Scientist: The target is BamE, a subunit of the beta-barrel assembly machine from Janthinobacterium: MQIKLVPTLIIATLLAGCSGAPSESEVRDALSREMTLQTPSFLQVDIPGVVAKIKVLGCSKADTSGYLCDIQGVEGQVSGMRFIKTDKGWSVARK

The starting nanobody, numbered sequentially along its chain, is: QVQLVESGGSLVQPGGSLRLSCAASGRTFNIATMGWFRQAPGKEREFVAAIIILFGLKNYADSAKGRFTLSRDNTKNTVYLQMNSLKPDDTAVYYCAATEVDVTGGKVRRYTYWGQGTQVTVSS

Here is the predicted structure of the unmutated complex.
Amino acid sequence: MQIKLVPTLIIATLLAGCSGAPSESEVRDALSREMTLQTPSFLQVDIPGVVAKIKVLGCSKADTSGYLCDIQGVEGQVSGMRFIKTDKGWSVARK
Amino acid sequence: QVQLVESGGSLVQPGGSLRLSCAASGRTFNIATMGWFRQAPGKEREFVAAIIILFGLKNYADSAKGRFTLSRDNTKNTVYLQMNSLKPDDTAVYYCAATEVDVTGGKVRRYTYWGQGTQVTVSS
């Protein structure tokens, strides 16, 4: 009476990826800061209102650094914007 | 460092239309906004329309809404002002303006550039 059990090698594959991409809220915060920076005060733009209407369609790793995210503006136009992580949080990269 | 050249100003009859152009040249990569101001004789310079380039966000003075349309050609660093339904009160020198935002060493520096102006005259 002898049962020989060979220990089964369990190969745990890491199926859950940790995304380094900014969350939608982090993208909106970065857009809000950048719009504040870019907008002269005399225009009196409702920046929180504009940022709330912008849609973040997705992000992917950029060739240079950070993440390239597709941003849909209030008129429906889609543009790619690059986001980088800084000591102060996520920021819009200026190229 | 940035030069702005306006064109398209002319004499037109009331109800007519004009298209103004402003071309930016030089070190244009930090230009954040471009737009138009105007100054009538004996009056202060006043805002007409501007675009925040990164976001494509357009802003118009009340006097321009519904009659003037701002557009931009990204490939040429050029903005246009289509002016329709012109009135004698629109008579002015129209100035292109651009703002630059430079963030170096954690400091924000802002610069404003002006063109030489283009005369728009709407005859009564």

Colleague: Every structure and every effect on binding here is a computational prediction rather than a measurement.

Scientist: If T33Y, F55Y and T99V were the only differences from the starting parent, would binding remain the same?

Colleague: No, it is predicted to fall sharply. The parent's Thr33 and Thr99 rest against target Pro40, and its Phe55 against target Glu34 and Met35. The variant cannot be placed reliably, so its contacts offer no explanation.

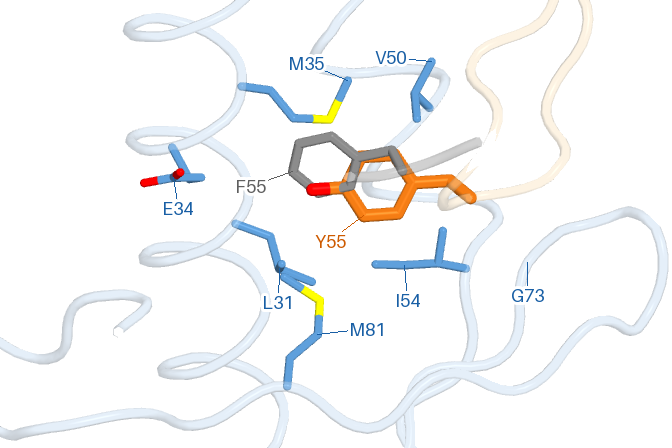
F55Y near target Glu34 and Met35, with the old side chain gray, the new one orange and target residues blue. The close-ups each come from a single predicted structure, whose polar contacts are dashed; some don't hold up in repeat predictions, and the text doesn't count them.

Scientist: Up, down or flat: binding after I52N and F55Y?

Colleague: Far down, by prediction. In the parent's CDR2, Ile52 lies against target Gln38, Thr39 and Leu43. Polar asparagine may suit that patch poorly, but no dependable arrangement emerges, and the recurring F55Y is also suspect.

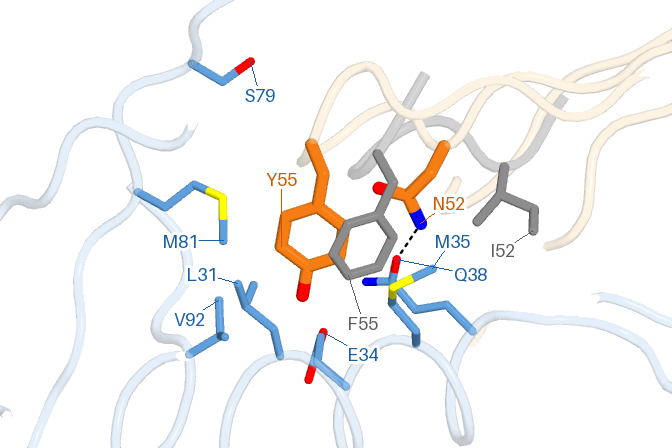
F55Y and I52N near target Glu34, Met35 and Gln38.

Scientist: Does the L54R, N59I variant retain, exceed or fall short of the parent's binding?

Colleague: It is predicted to exceed it, and becomes the parent. Binder Leu54 lay against target Glu34 and Met81; arginine forms a salt bridge with Glu34 and a hydrogen bond to the target's Ala93 backbone. Binder position 59 moves from target Leu43 to Val45, a natural partner for isoleucine. Binder Thr33 and Phe55 also gain hydrogen bonds, to target Gln38 and Gln77 respectively. Either change could be responsible.

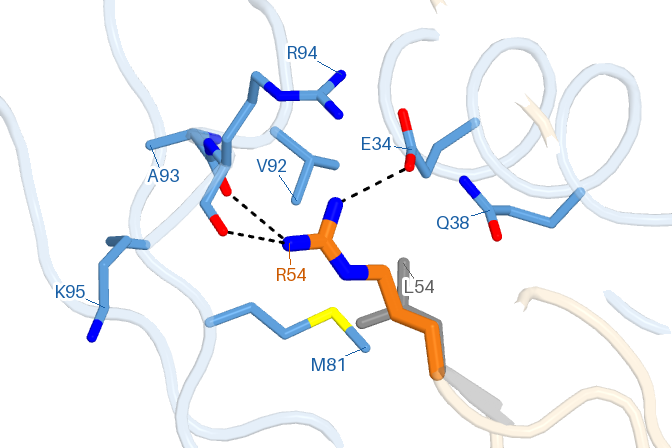
L54R near target Glu34, Met81 and Ala93.

Scientist: Are F55M and L57S together expected to enhance or reduce affinity?

Colleague: They are expected to reduce it greatly. Binder Met55 keeps target Met35 and reaches Leu31 and Ile54, but gives up phenylalanine's contacts with Glu34, Gln38, Gln77 and Met81. Binder Ser57 only grazes target Val50, which leucine covered. The pair probably fills this largely hydrophobic surface less well.

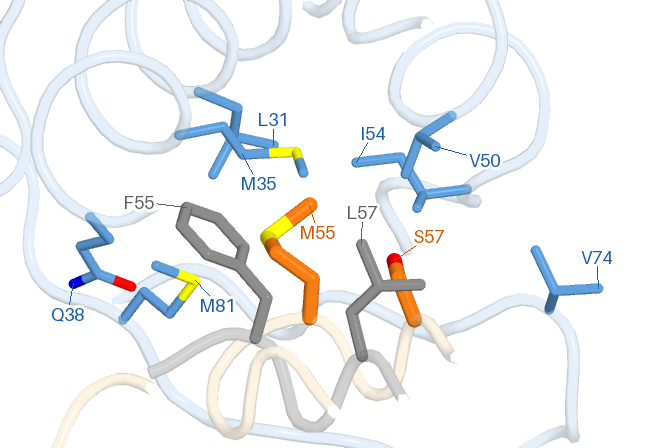
F55M and L57S near target Leu31, Met35 and Val50.

Scientist: With only T33H and F55D, would binding stay the same?

Colleague: No, predicted binding drops steeply, with no reliable placement. The parent's Thr33 hydrogen-bonds to the target's Gln38 backbone, and its Phe55 covers target Met35 and Met81. Aspartate would bring negative charge beside those methionines and target Glu34, a plausible penalty, though histidine may contribute.

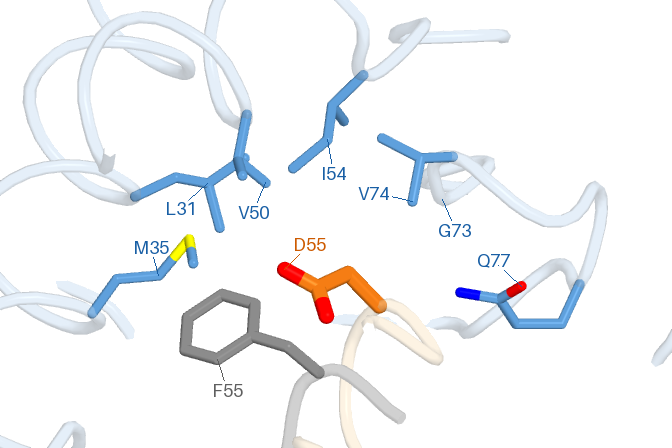
F55D near target Leu31, Met35 and Gln77.

Scientist: Is binding up, down or flat after G56R and V101S?

Colleague: Down, in the prediction. Binder Arg56 leans on target Gln77, which glycine hardly reached. In CDR3, Ser101 trades valine's nonpolar contact with target Leu37 for a hydrogen bond to its backbone, and binder Val103 loses Leu37 too. Uncovering that leucine may outweigh the gains.

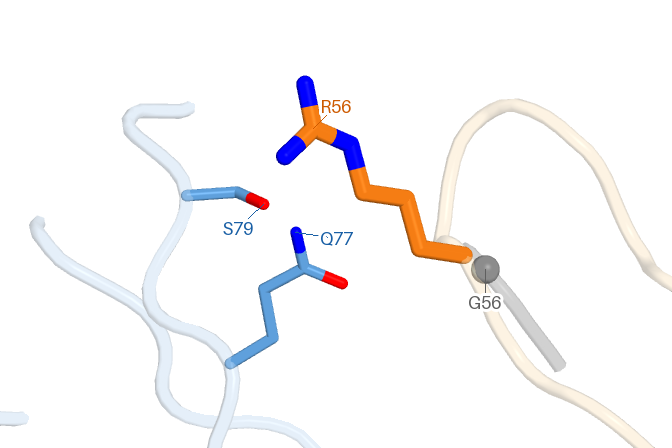
G56R near target Gln77 and Ser79.

Scientist: Does I59N with G105P retain, exceed or fall short of the parent's binding?

Colleague: It is predicted to fall far short. The parent's Ile59 meets target Val45, while its Gly105 has no lasting partner. The variant's placement is uncertain. Since the starting design accommodates Asn59, proline restricting CDR3 is a reasonable but unproven explanation.

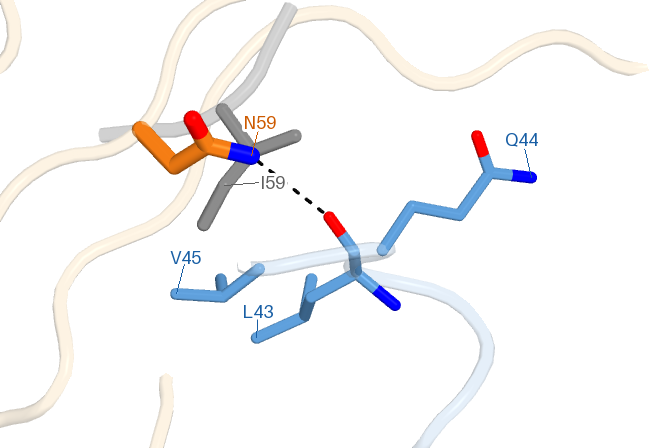
I59N near target Leu43, Gln44 and Val45.

Scientist: Should T33A with L57W be affinity-enhancing or affinity-reducing?

Colleague: Strongly reducing is the expectation. Binder Ala33 loses the hydrogen bond to target Gln38 and scarcely reaches Pro40. Binder Trp57 spreads from target Val50 onto Met35, Ile54 and Gly73, but the binder's Phe55 backbone releases target Gln77. The larger ring may disturb its neighbors.

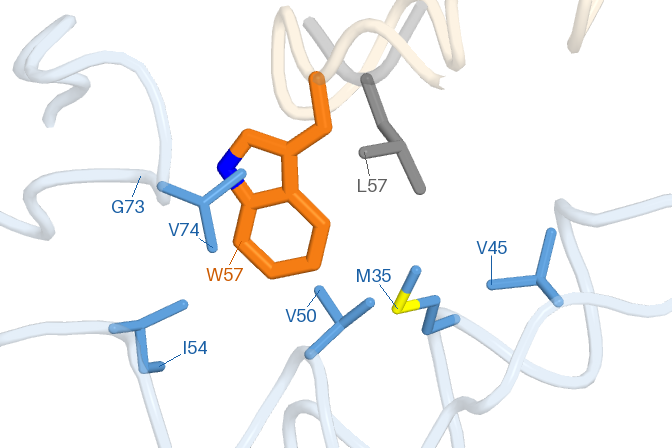
L57W near target Met35, Val50 and Ile54.

Scientist: If N30R and I52W were the only changes, would binding hold steady?

Colleague: No, it is predicted to decrease. Binder position 30 has no stable contact either way. Binder Trp52 leaves target Gln38, reaches Met35 and Val45, and hydrogen-bonds to Thr39. However, the binder loses its Arg54 salt bridge and its Thr33 and Phe55 hydrogen bonds, suggesting that the bulk unsettles the fit.

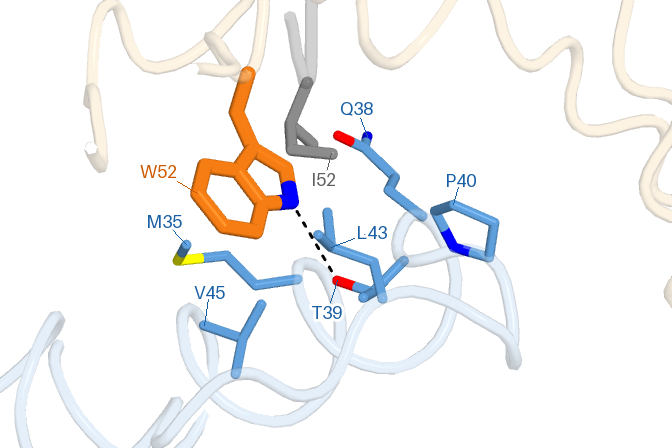
I52W near target Met35, Thr39 and Val45.

Scientist: Up, down or flat with T33N and G56S?

Colleague: Up, as modelled, making this the parent. Binder Asn33 keeps the bond to the target's Gln38 backbone but leaves Pro40, while binder Ser56 settles against target Gln77. The nanobody shifts, its Asp102 and Lys107 gaining hydrogen bonds to target Arg94 and Thr36 respectively, although its Arg54 salt bridge goes. Neither change can be credited alone.

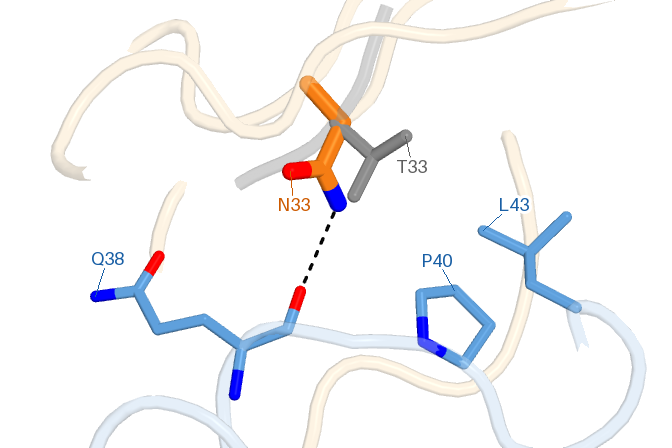
T33N near target Gln38, Pro40 and Leu43.

Scientist: Does the N33H, G106F variant match, exceed or fall short of this parent?

Colleague: Its predicted binding falls far short. Binder His33 keeps the bond to target Gln38 and adds Thr39, while binder Phe106, like glycine, only brushes target Leu37. The binder's Ile52, Phe55 and Leu57 lose target Thr39, Gln38 and Met35 respectively, so the larger residues may displace CDR2.

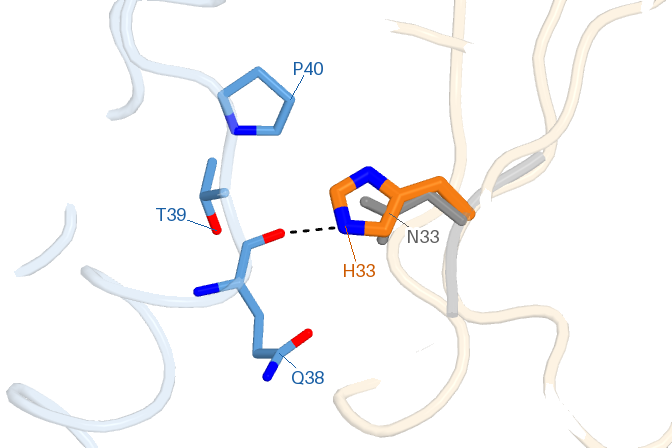
N33H near target Gln38, Thr39 and Pro40.

Scientist: Are I59S, G105K and V108L expected to enhance or reduce affinity?

Colleague: They are expected to reduce it. Binder Ser59 bonds to the target's Leu43 backbone but leaves Val45. Binder Lys105 loses glycine's backbone bond to target Arg94, and binder Leu108 gains target Thr39 while losing a backbone pairing with Leu37. Those lost CDR3 bonds may matter.

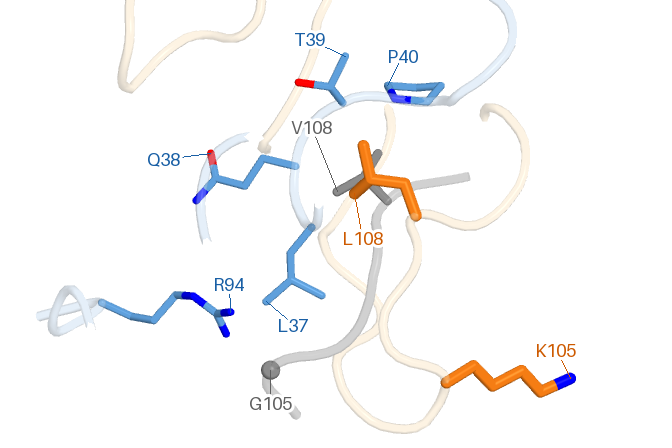
V108L and G105K near target Leu37, Thr39 and Arg94.

Scientist: Would binding remain the same with just K107T and V108W?

Colleague: No, computed binding decreases. Binder Lys107 hydrogen-bonded to target Thr36, Thr39 and Ser41, whereas threonine merely skims Ser41. Binder Trp108 covers more than valine did, spanning target Leu37 to Ser41, but binder Asn33 and Asp102 lose hydrogen bonds. The extra coverage apparently does not compensate.

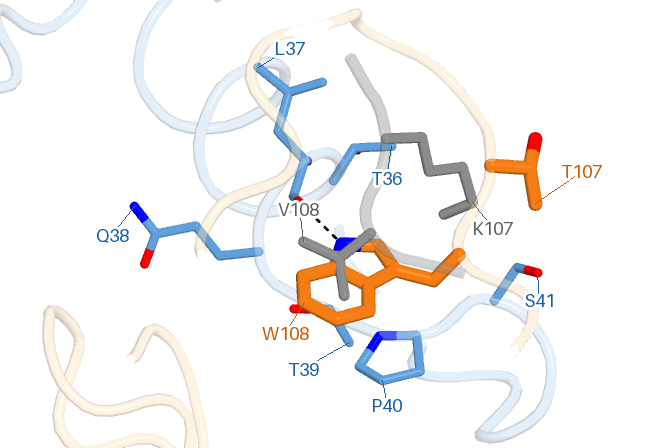
V108W and K107T along target Thr36 to Ser41, with the old binder laid onto the new pose.

Scientist: After R54Y and K107S, is binding up, down or flat?

Colleague: Predicted to be far down. Binder Tyr54 keeps the bond to the target's Ala93 backbone and adds Val92, but lacks arginine's charge. Binder Ser107 loses lysine's hydrogen bonds, and binder Ser56 leaves target Gln77. Losing either long, basic side chain could be costly here.

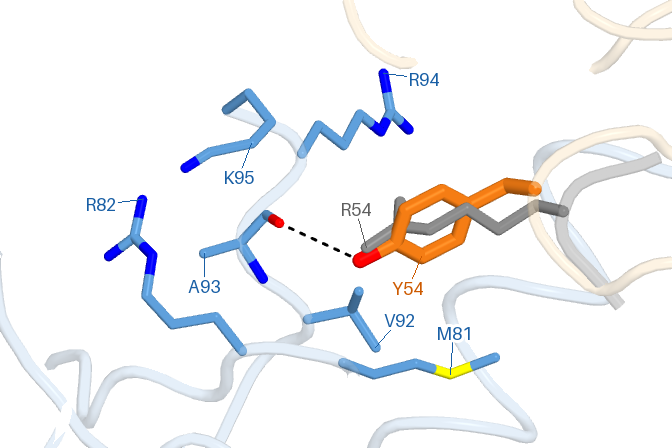
R54Y near target Val92, Ala93 and Arg94.

Scientist: Do L57I, G106F and Y111Q retain, exceed or fall short of the parent's binding?

Colleague: They fall far short in the prediction. Binder Ile57 keeps target Met35 and Val50, but binder Gln111 loses tyrosine's contact with target Phe42, and binder Phe106 finds little to touch. The nanobody shifts, breaking CDR3 bonds to target Thr36 and Arg94. Both trials containing G106F fare badly, though neither isolates it.

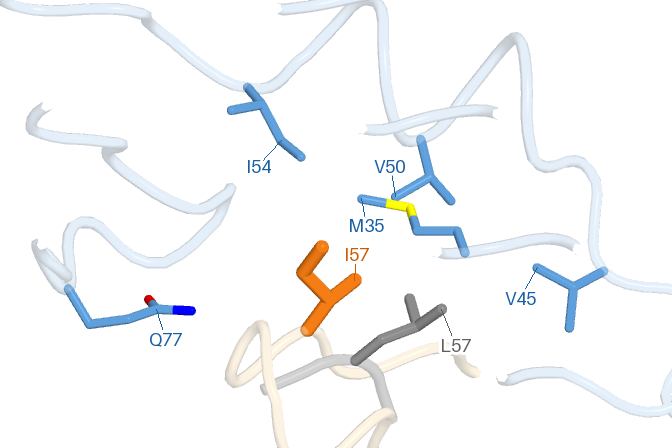
L57I near target Met35 and Val50.

Scientist: Is the combination of I52A, G105D and V108I likely to enhance or reduce affinity?

Colleague: A large reduction is expected. The parent's Ile52 touches target Thr39, while its Gly105 and Val108 backbones bond to target Arg94 and Leu37 respectively. Alanine might leave a gap and aspartate might constrain the loop, but without a trustworthy placement these remain guesses.

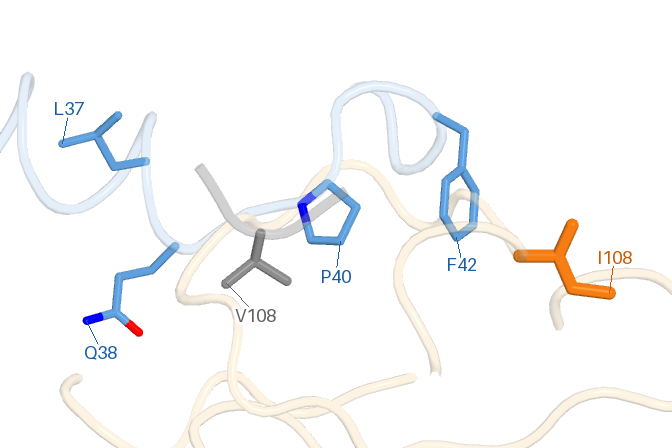
V108I near target Leu37, Gln38 and Pro40, with the variant laid onto the parent's pose.

Scientist: If I59N, K107R and Y111Q were the only differences, would binding remain the same?

Colleague: Yes, it is predicted to be about the same, and the parent stays. Binder Asn59 keeps target Val45 and bonds to the Leu43 and Gln44 backbones. Binder positions 107 and 111 lose their contacts as the nanobody shifts. New interactions around target Leu43 may offset this, so the binder's Lys107 bonds appear dispensable in some settings.

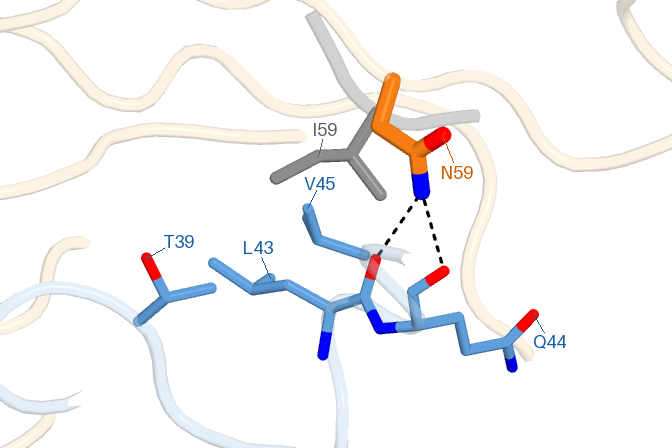
I59N near target Leu43, Gln44 and Val45.

Scientist: Up, down or flat: binding after F29D, N33T and T99V?

Colleague: Up, by prediction, and all three are kept. Binder Thr33 regains target Pro40 while still bonding to the Gln38 backbone. Binder Val99 meets target Pro40 and Phe42, where threonine had no steady contact; replacing a hydroxyl with a methyl plausibly suits those nonpolar rings. The nanobody shifts, and its Phe47 gains target Phe42. Binder position 29 has no lasting partner before or after, but the individual contributions remain unresolved.

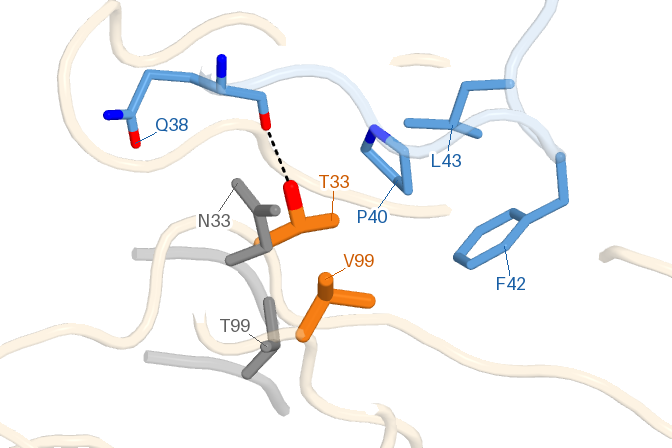
N33T and T99V near target Gln38, Pro40 and Phe42.

Scientist: Which design is best overall?

Colleague: This one, with predicted binding far better than the start. It carries F29D, L54R, G56S, N59I and T99V: QVQLVESGGSLVQPGGSLRLSCAASGRTDNIATMGWFRQAPGKEREFVAAIIIRFSLKIYADSAKGRFTLSRDNTKNTVYLQMNSLKPDDTAVYYCAAVEVDVTGGKVRRYTYWGQGTQVTVSS

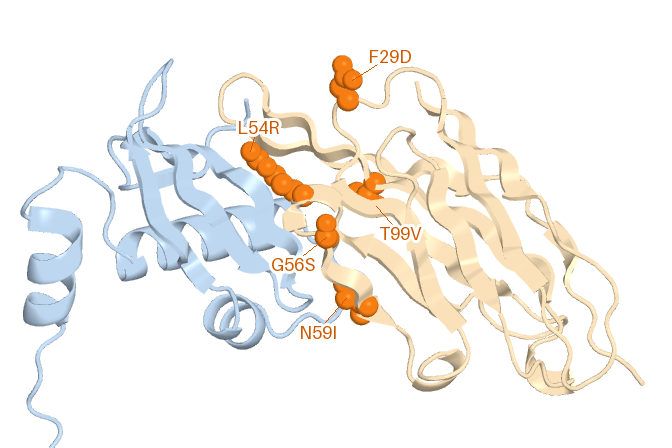
The whole final complex, with the target pale blue, the binder pale orange and side chains that differ from the start as orange spheres.

Scientist: What does this target want from a binder?

Colleague: The predictions favor nonpolar cover along the target's Leu37 to Val45 stretch. The binder's Val101, Val103 and Val108 surround target Leu37, its Val99 meets target Pro40, its framework Phe37 and Phe47 meet target Phe42, and its Ile52 and Ile59 meet target Leu43. Hydrogen bonds to the target backbone accompany this, from binder Arg110 and a compact polar residue at 33, threonine or asparagine.

In CDR2, they favor arginine at 54 near target Glu34, phenylalanine at 55 against the target's methionines, small serine at 56 and leucine at 57. They disfavor variants that replace binder Ile52, Phe55 or Leu57, put rings at 33, or replace the glycines at 105 and 106, although those changes always come with others. Extra bulk is best avoided where it costs existing contacts.